# Shaping a minibinder against a DUF7341 protein

The target, a DUF7341 domain-containing protein from Microbacteriaceae: MTDLLDAVQNLTRPTRSKVLQTNTAGIQCLSDVEQLPLLVQLEAAIKSSMGGASTSGASLAFEGSMLNTAALFEAVKIGSQIKSWCRDQKLLPTKNMGTDLDAWYVATLRTEHATEWETWHVKTLSSWAARIRNMLAPPREREHPEACPVCLSGDWWSPRDGLRYLHPLVTYYRLDDEEMLVDNARSLCRACAATWSPRELAFELEAKGRNTEAIM

The starting design, a 94-residue minibinder: MSRRGSDDDDDLEDALREALDIFLDLIERHPDRFDEIIDEFERFARHLRRHGFASREYLEAFFDEFERGLVDLSNVTRRQLRRYRRMRRRILRE

Modelled complex:
Amino acid sequence: MTDLLDAVQNLTRPTRSKVLQTNTAGIQCLSDVEQLPLLVQLEAAIKSSMGGASTSGASLAFEGSMLNTAALFEAVKIGSQIKSWCRDQKLLPTKNMGTDLDAWYVATLRTEHATEWETWHVKTLSSWAARIRNMLAPPREREHPEACPVCLSGDWWSPRDGLRYLHPLVTYYRLDDEEMLVDNARSLCRACAATWSPRELAFELEAKGRNTEAIM
Amino acid sequence: MSRRGSDDDDDLEDALREALDIFLDLIERHPDRFDEIIDEFERFARHLRRHGFASREYLEAFFDEFERGLVDLSNVTRRQLRRYRRMRRRILRE
Repeated sequence: MTDLLDAVQNLTRPTRSKVLQTNTAGIQCLSDVEQLPLLVQLEAAIKSSMGGASTSGASLAFEGSMLNTAALFEAVKIGSQIKSWCRDQKLLPTKNMGTDLDAWYVATLRTEHATEWETWHVKTLSSWAARIRNMLAPPREREHPEACPVCLSGDWWSPRDGLRYLHPLVTYYRLDDEEMLVDNARSLCRACAATWSPRELAFELEAKGRNTEAIM
Repeated sequence: MSRRGSDDDDDLEDALREALDIFLDLIERHPDRFDEIIDEFERFARHLRRHGFASREYLEAFFDEFERGLVDLSNVTRRQLRRYRRMRRRILRE
């Protein structure tokens, strides 16, 4: 197996991953879950926000979006590159990115390629996989220590366990260097369900801090 | 040697046609949410332009193709079409 084949199959083949699931006794355990190919997951993600009725905090923060525009843009970028690679190998692209990429790999075996060519393609394919995984993974969370500027609460009740926790304000974000994904971050109050962009929340908290500091 | 610019544009055009079909399908199925769908389309189009994936002339052709699709849909009103046209003018003016 070559690094190039591994990089292609990372996008085109199902994988198994371990995820935490709560069993019927209420205990969290790791279970193996078969994951669809990343390219299939990317295509499915384009419309997932249209009917995403998940009760997770991240779903609430992103409510109302009919289309995952970031997923669509990545599918266009990756799709156009796969079509270009196929045409370079004199293959006719189809509507199926995974099939086209697999066919491209087989076609590349007909000739020898410089190490630099292989390295560049492995890096490119690996970056696609990383971007897809980042986009599809649950977003990262950053809690804020301040009380909510809307409901003034400093705590919240978790619906999962019925217990009270501090820090109702949370920002959901993904790691990415591109400006588009900065706009994908959202903030939520877990007590009252108010949402903001992170910039809006920062402005509100700064204003509250100035008022608090002036009183003190 | 193939004509590099023309071949790259064909591949991008094919991928973008698939994206157009998604937006048109959303509008056909959810006519009550037209404004939200156009907002999503605007975000997509701005990203294409910002990252240099399409020339201005190509982006105009892309908008023309989407507009033709909107006109062909039986559930798109004249008000909605005017909203789309205002959006495309904004993006092309930039």

The site centred on a helical stretch of the target carrying Leu72, Phe73 and Val76, next to a loop running from Gly64 to Leu67. Lys47, Lys83 and Arg87 added positive charge around it, and the binder laid two helices across this surface. All structures and binding verdicts here came from computation, not experiment.

A script chose the mutations, and each round was built on and compared with the incumbent, the best design so far.

## The binder's loops

Round 1 combined R33V and F53Y, which, according to the prediction, made the binder far worse at holding the target. Arg33, between the binder's first two helices, had hydrogen-bonded to the backbone of target Gly64 and rested on Met66. Binder Phe53 had touched target Phe73 and Lys77. The variant had no reliable placement, and either mutation could have been responsible.

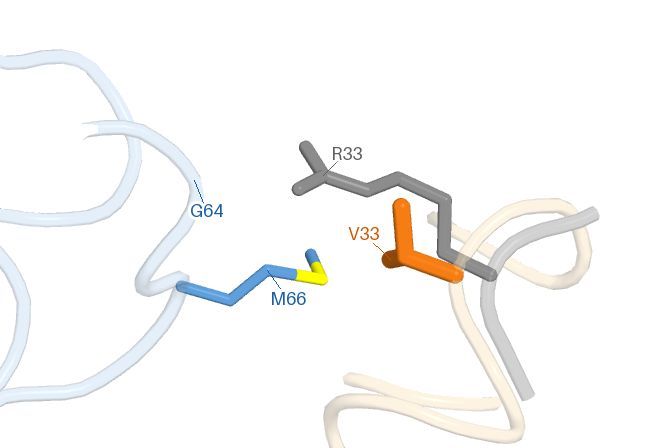
R33V near target Gly64 and Met66, overlaid on the earlier pose, with the old side chain gray, the new one orange and target residues blue. Dashes in these pictures mark polar contacts in a single prediction; some don't hold up in repeat predictions, and the text doesn't count them.

Round 2 tried R33F alone, and my read was a probable large loss in affinity. Phenylalanine is greasy enough for the target's Met66, but lacks arginine's flexibility and polar tip. The model could not dock this variant convincingly.

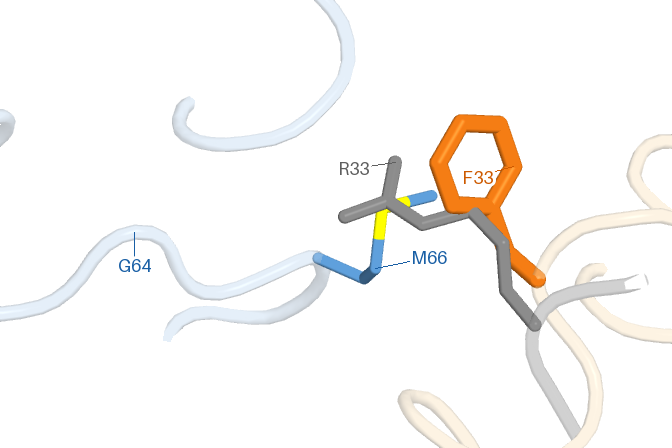
R33F beside target Gly64 and Met66.

In round 3, F53V left the predicted interface about as good as the incumbent's. Valine kept the contact with target Phe73 and gave up Lys77, suggesting that a ring was optional here. The starting design stayed on.

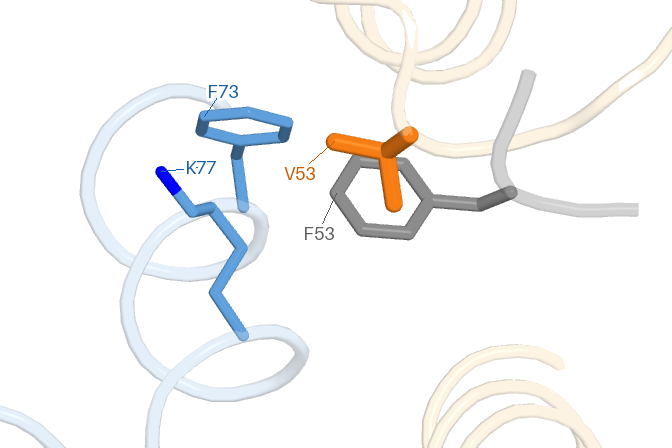
F53V with target Phe73 and Lys77.

## Where the helices meet the target

Round 4 paired F44I with H47K, which seemed to hurt predicted binding badly. On the binder's second helix, Phe44 had spanned target Thr69, Leu72, Phe73 and Val76, while His47 had touched Phe73 and Met180. A ring was lost at each position, and no dependable pose remained to tell the effects apart.

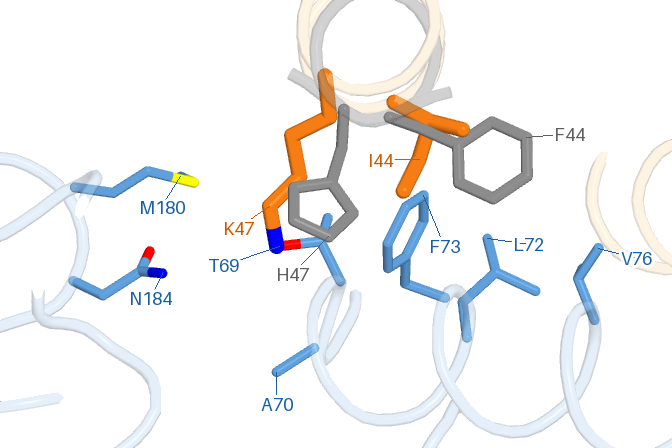
F44I and H47K among target Thr69, Leu72, Phe73, Val76 and Met180.

Round 5 brought I22Y, which on this prediction would make binding much weaker. Ile22, on the binder's first helix, had leaned against target Lys47. Tyrosine may have been too bulky, though the complex was too uncertain to show it.

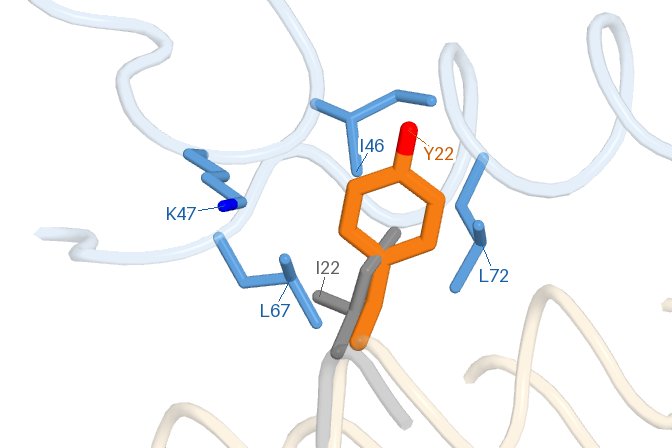
I22Y near target Ile46, Lys47, Leu67 and Leu72.

With H47V in round 6, the binder was predicted to hold the target no better or worse. Valine still reached target Phe73 but not Met180. Binder Arg33 also lost its hydrogen bond to target Gly64, so neither of the lost contacts looked essential.

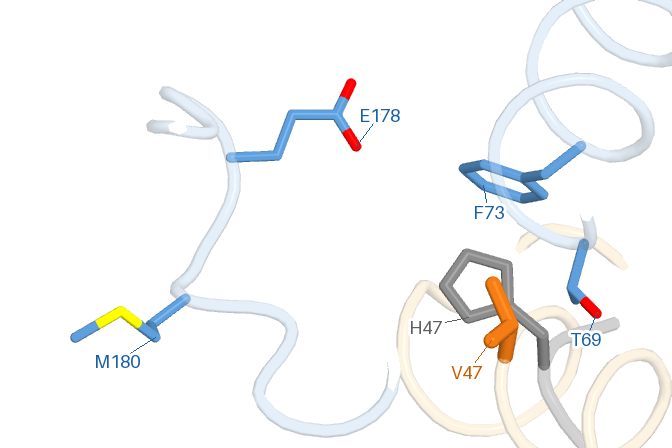
H47V with target Thr69, Phe73 and Met180.

Round 7 tried H47N, and I read the prediction as no real difference in affinity. Asparagine likewise kept target Phe73 and dropped Met180, while binder Phe44 lost touch with target Thr69. The position apparently accepted both polar and greasy side chains.

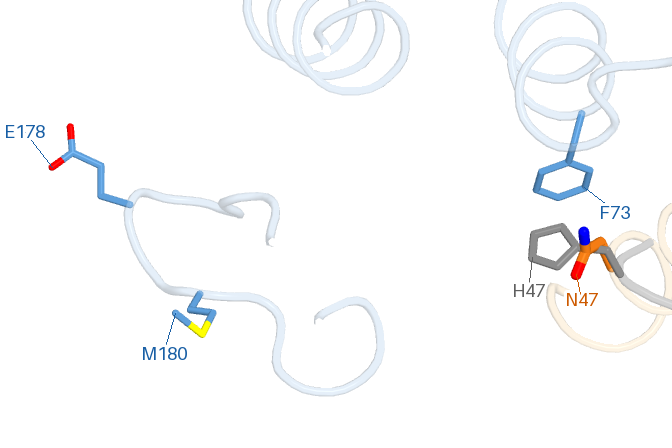
H47N with target Phe73, Glu178 and Met180.

In round 8, L16T with I22M gave a predicted interface far poorer than the incumbent's. Binder Leu16 had sat against target Val76, and Ile22 against target Lys47. Threonine offers less greasy surface than leucine, and methionine is floppier than isoleucine, but the unresolved pose singled out neither.

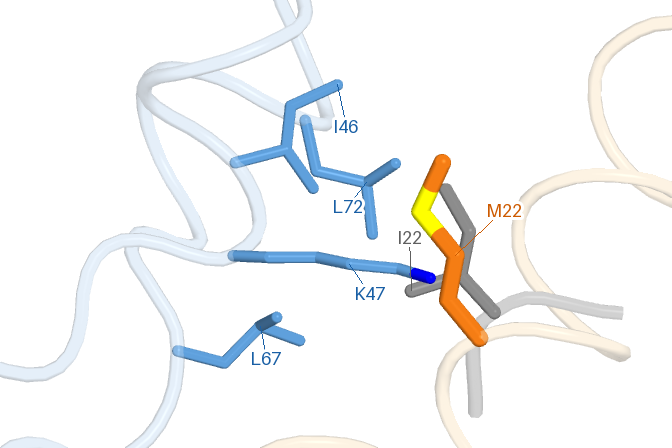
I22M near target Ile46, Lys47, Leu67 and Leu72.

Round 9's F44M seemed to do serious harm to modelled binding. Methionine kept the position hydrophobic, yet the binder found no convincing pose. Together with round 4, this suggested that the patch of target Leu72, Phe73 and Val76 needed a broad, rigid ring.

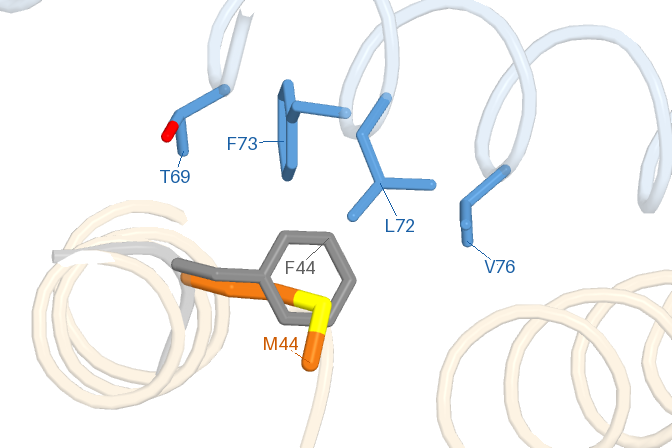
F44M, overlaid on the earlier pose, with target Thr69, Leu72, Phe73 and Val76.

## Around the target's Met66 loop and Lys47

Round 10 tested R33Y, predicted to make binding much weaker. Tyrosine can donate a hydrogen bond, but like valine and phenylalanine it left the binder's placement uncertain. Since round 6 had shed the bond to target Gly64 harmlessly, arginine's charge or flexible shape beside Met66 may have mattered more.

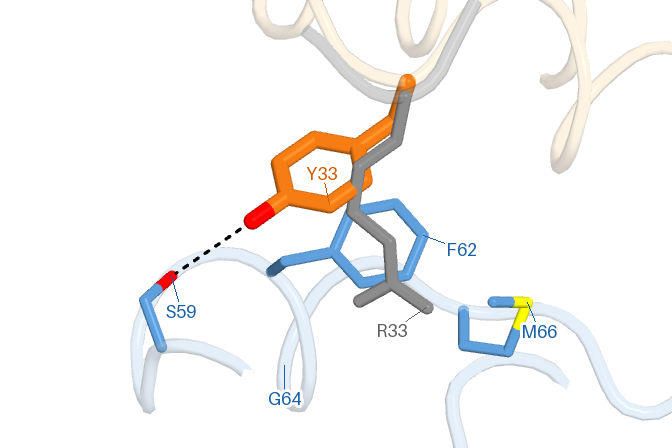
R33Y near target Phe62, Gly64 and Met66.

Round 11 joined I22R and D25I, leaving the binder far worse at holding the target in the model. Binder Ile22 had touched target Lys47, and Asp25 had formed a salt bridge with it. Adding a positive charge while removing a negative one plausibly repelled that lysine, but there was no trustworthy pose to check.

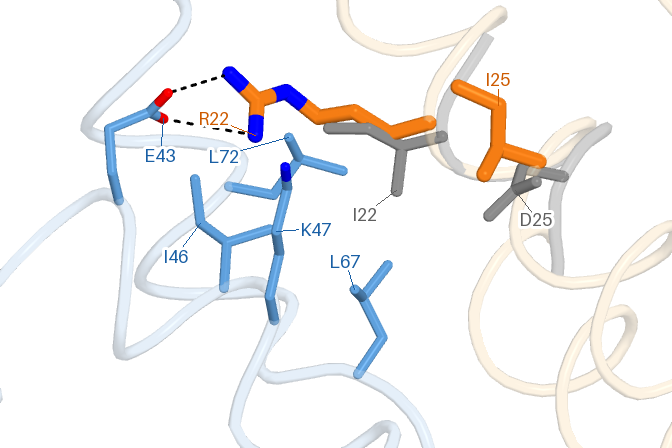
I22R and D25I near target Glu43, Lys47 and Leu67.

For E40D in round 12, my read was a probable gain in affinity. Binder Glu40 had hydrogen-bonded to target Ser65 and Thr69 and touched Leu67. Aspartate kept the Ser65 bond, nestled against Thr69 and added hydrogen bonds to the backbone of Met66 and Leu67. Being one carbon shorter, it probably placed its carboxylate where the loop's amide groups could cradle it. Binder Ile22 also reached target Leu67, while Arg33 lost its Gly64 bond. This design became the incumbent.

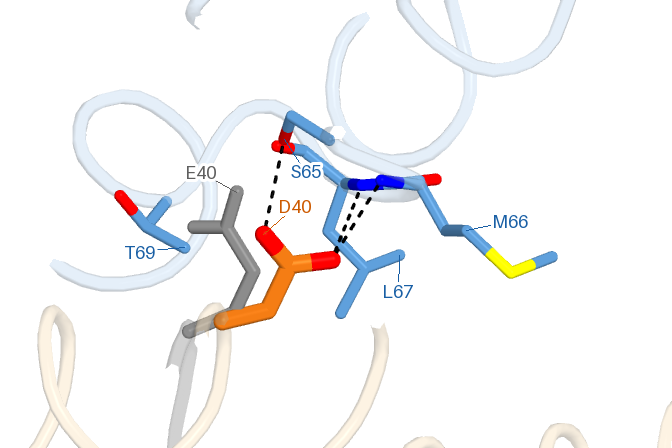
E40D against target Ser65, Met66, Leu67 and Thr69.

## Along the second helix

Round 13 made D9E and H51E, with a predicted interface roughly equal to the incumbent's. Binder position 9 had no stable contact before or after, and Glu51 touched target Phe73 as histidine had. Binder Arg29 came near the like-charged target Lys47. Neither mutation was kept.

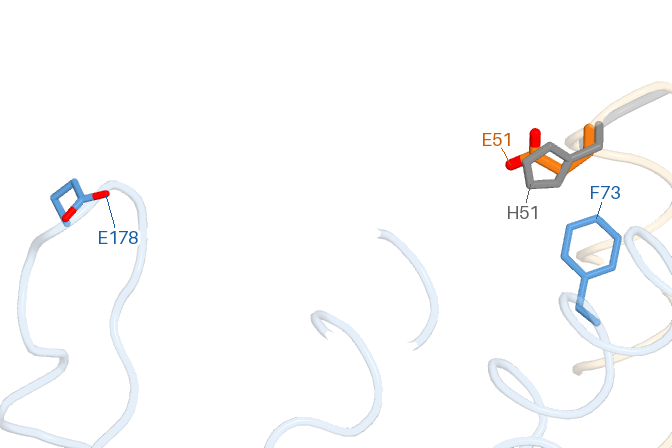
H51E with target Phe73 and Glu178.

Round 14 combined D40E and F53L, which seemed to hurt predicted binding. Glutamate bonded only to target Thr69, giving up Ser65 and the loop backbone, while Leu53 touched target Phe73 instead of Lys77. Binder Ile22 left target Leu67, although Arg33 regained its Gly64 bond. Undoing round 12 was the likelier cause, but F53L was never tested alone.

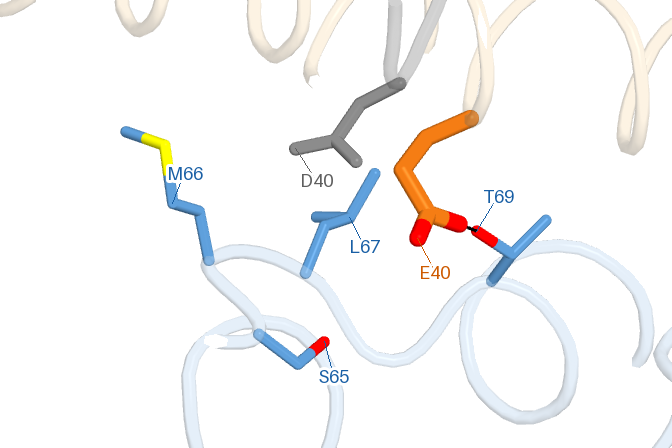
D40E beside target Ser65, Met66, Leu67 and Thr69.

Round 15's E36R would, on this prediction, make no real difference to binding. Both side chains brushed target Gly64, so charge seemed unimportant there, and the incumbent kept its glutamate.

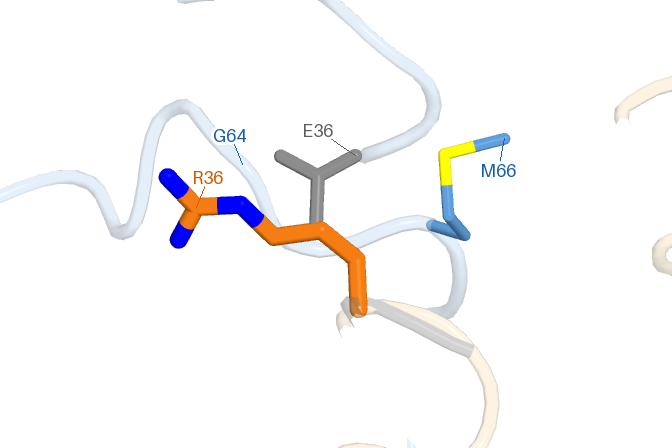
E36R near target Gly64 and Met66.

In round 16, H47Q made the binder better at holding the target, according to the prediction. Glutamine lay against target Phe73 just as histidine had, so the contacts did not explain the gain. Valine and asparagine had been neutral here, though on the earlier design. H47Q joined E40D in the new incumbent.

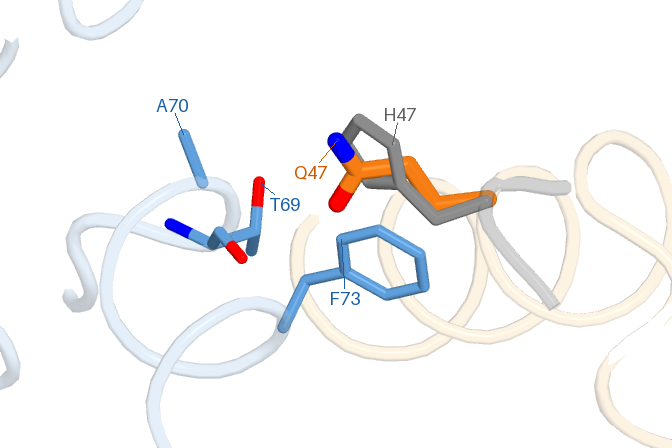
H47Q with target Thr69, Ala70 and Phe73.

## The first helix and the target's basic residues

Round 17 paired D11P with D21E, and my read was a probable gain in affinity. Binder Asp11 had touched target Lys83 and Ser84, with a hydrogen bond to the Ser84 backbone and a salt bridge to Arg87. Proline traded those bonds for close contact with Ser80, Lys83, Ser84 and Arg87, and its rigid ring may have suited the start of the helix. Binder Asp21 had only grazed target Lys95, whereas the longer glutamate formed a salt bridge. The backbone of binder Asp9 also gained a hydrogen bond to target Arg87. Both mutations were kept, though their shares of the credit remained unknown.

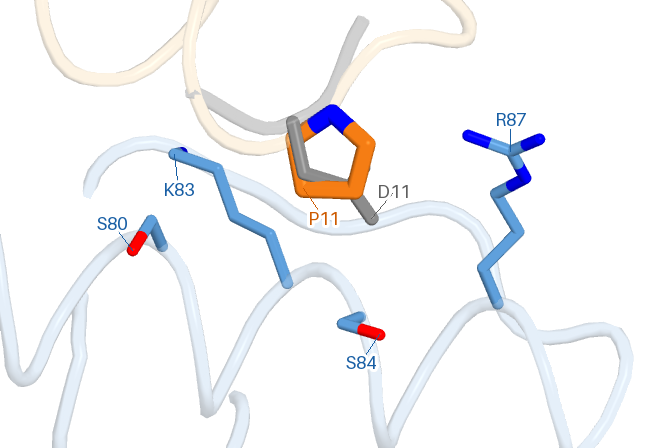
D11P against target Ser80, Lys83, Ser84 and Arg87.

## What this target wants

The best design carried D11P, D21E, E40D and H47Q. Its interface was modelled with confidence, and it was predicted to bind far better than the start.

Its sequence: MSRRGSDDDDPLEDALREALEIFLDLIERHPDRFDEIIDDFERFARQLRRHGFASREYLEAFFDEFERGLVDLSNVTRRQLRRYRRMRRRILRE

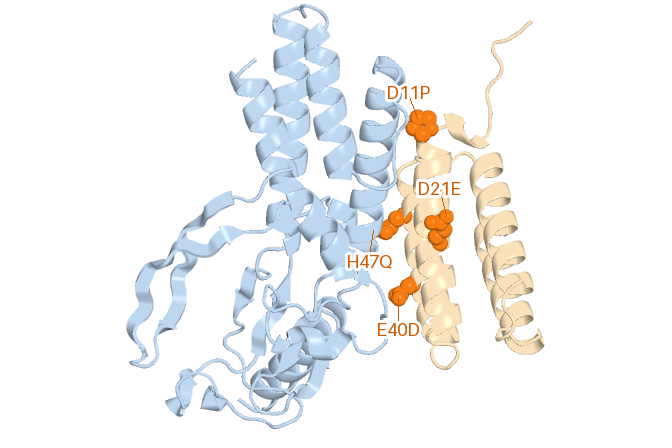
The final complex, with the target pale blue, the binder pale orange and side chains that differ from the start as orange spheres.

The predictions favored a hydrophobic centre, with binder Phe44 over target Leu72, Phe73 and Val76, flanked by Leu16, Phe23 and Leu48. At the target's Met66 loop, they favored a short acid, binder Asp40, to bond with the backbone, alongside Arg33 and a compact, branched Ile22.

Around the rim, the best model set binder Glu18, Glu21 and Asp25 against target Lys83, Lys95 and Lys47, respectively, with Pro11 near the start of the first helix. Binder positions 36, 47, 51 and 53 tolerated some change, and glutamine did best at 47.

The predictions argued against giving up the ring at binder position 44, putting an aromatic at 33 or 22, or lengthening the acid at 40. More tentatively, they discouraged making the binder more positive beside the target's Lys47.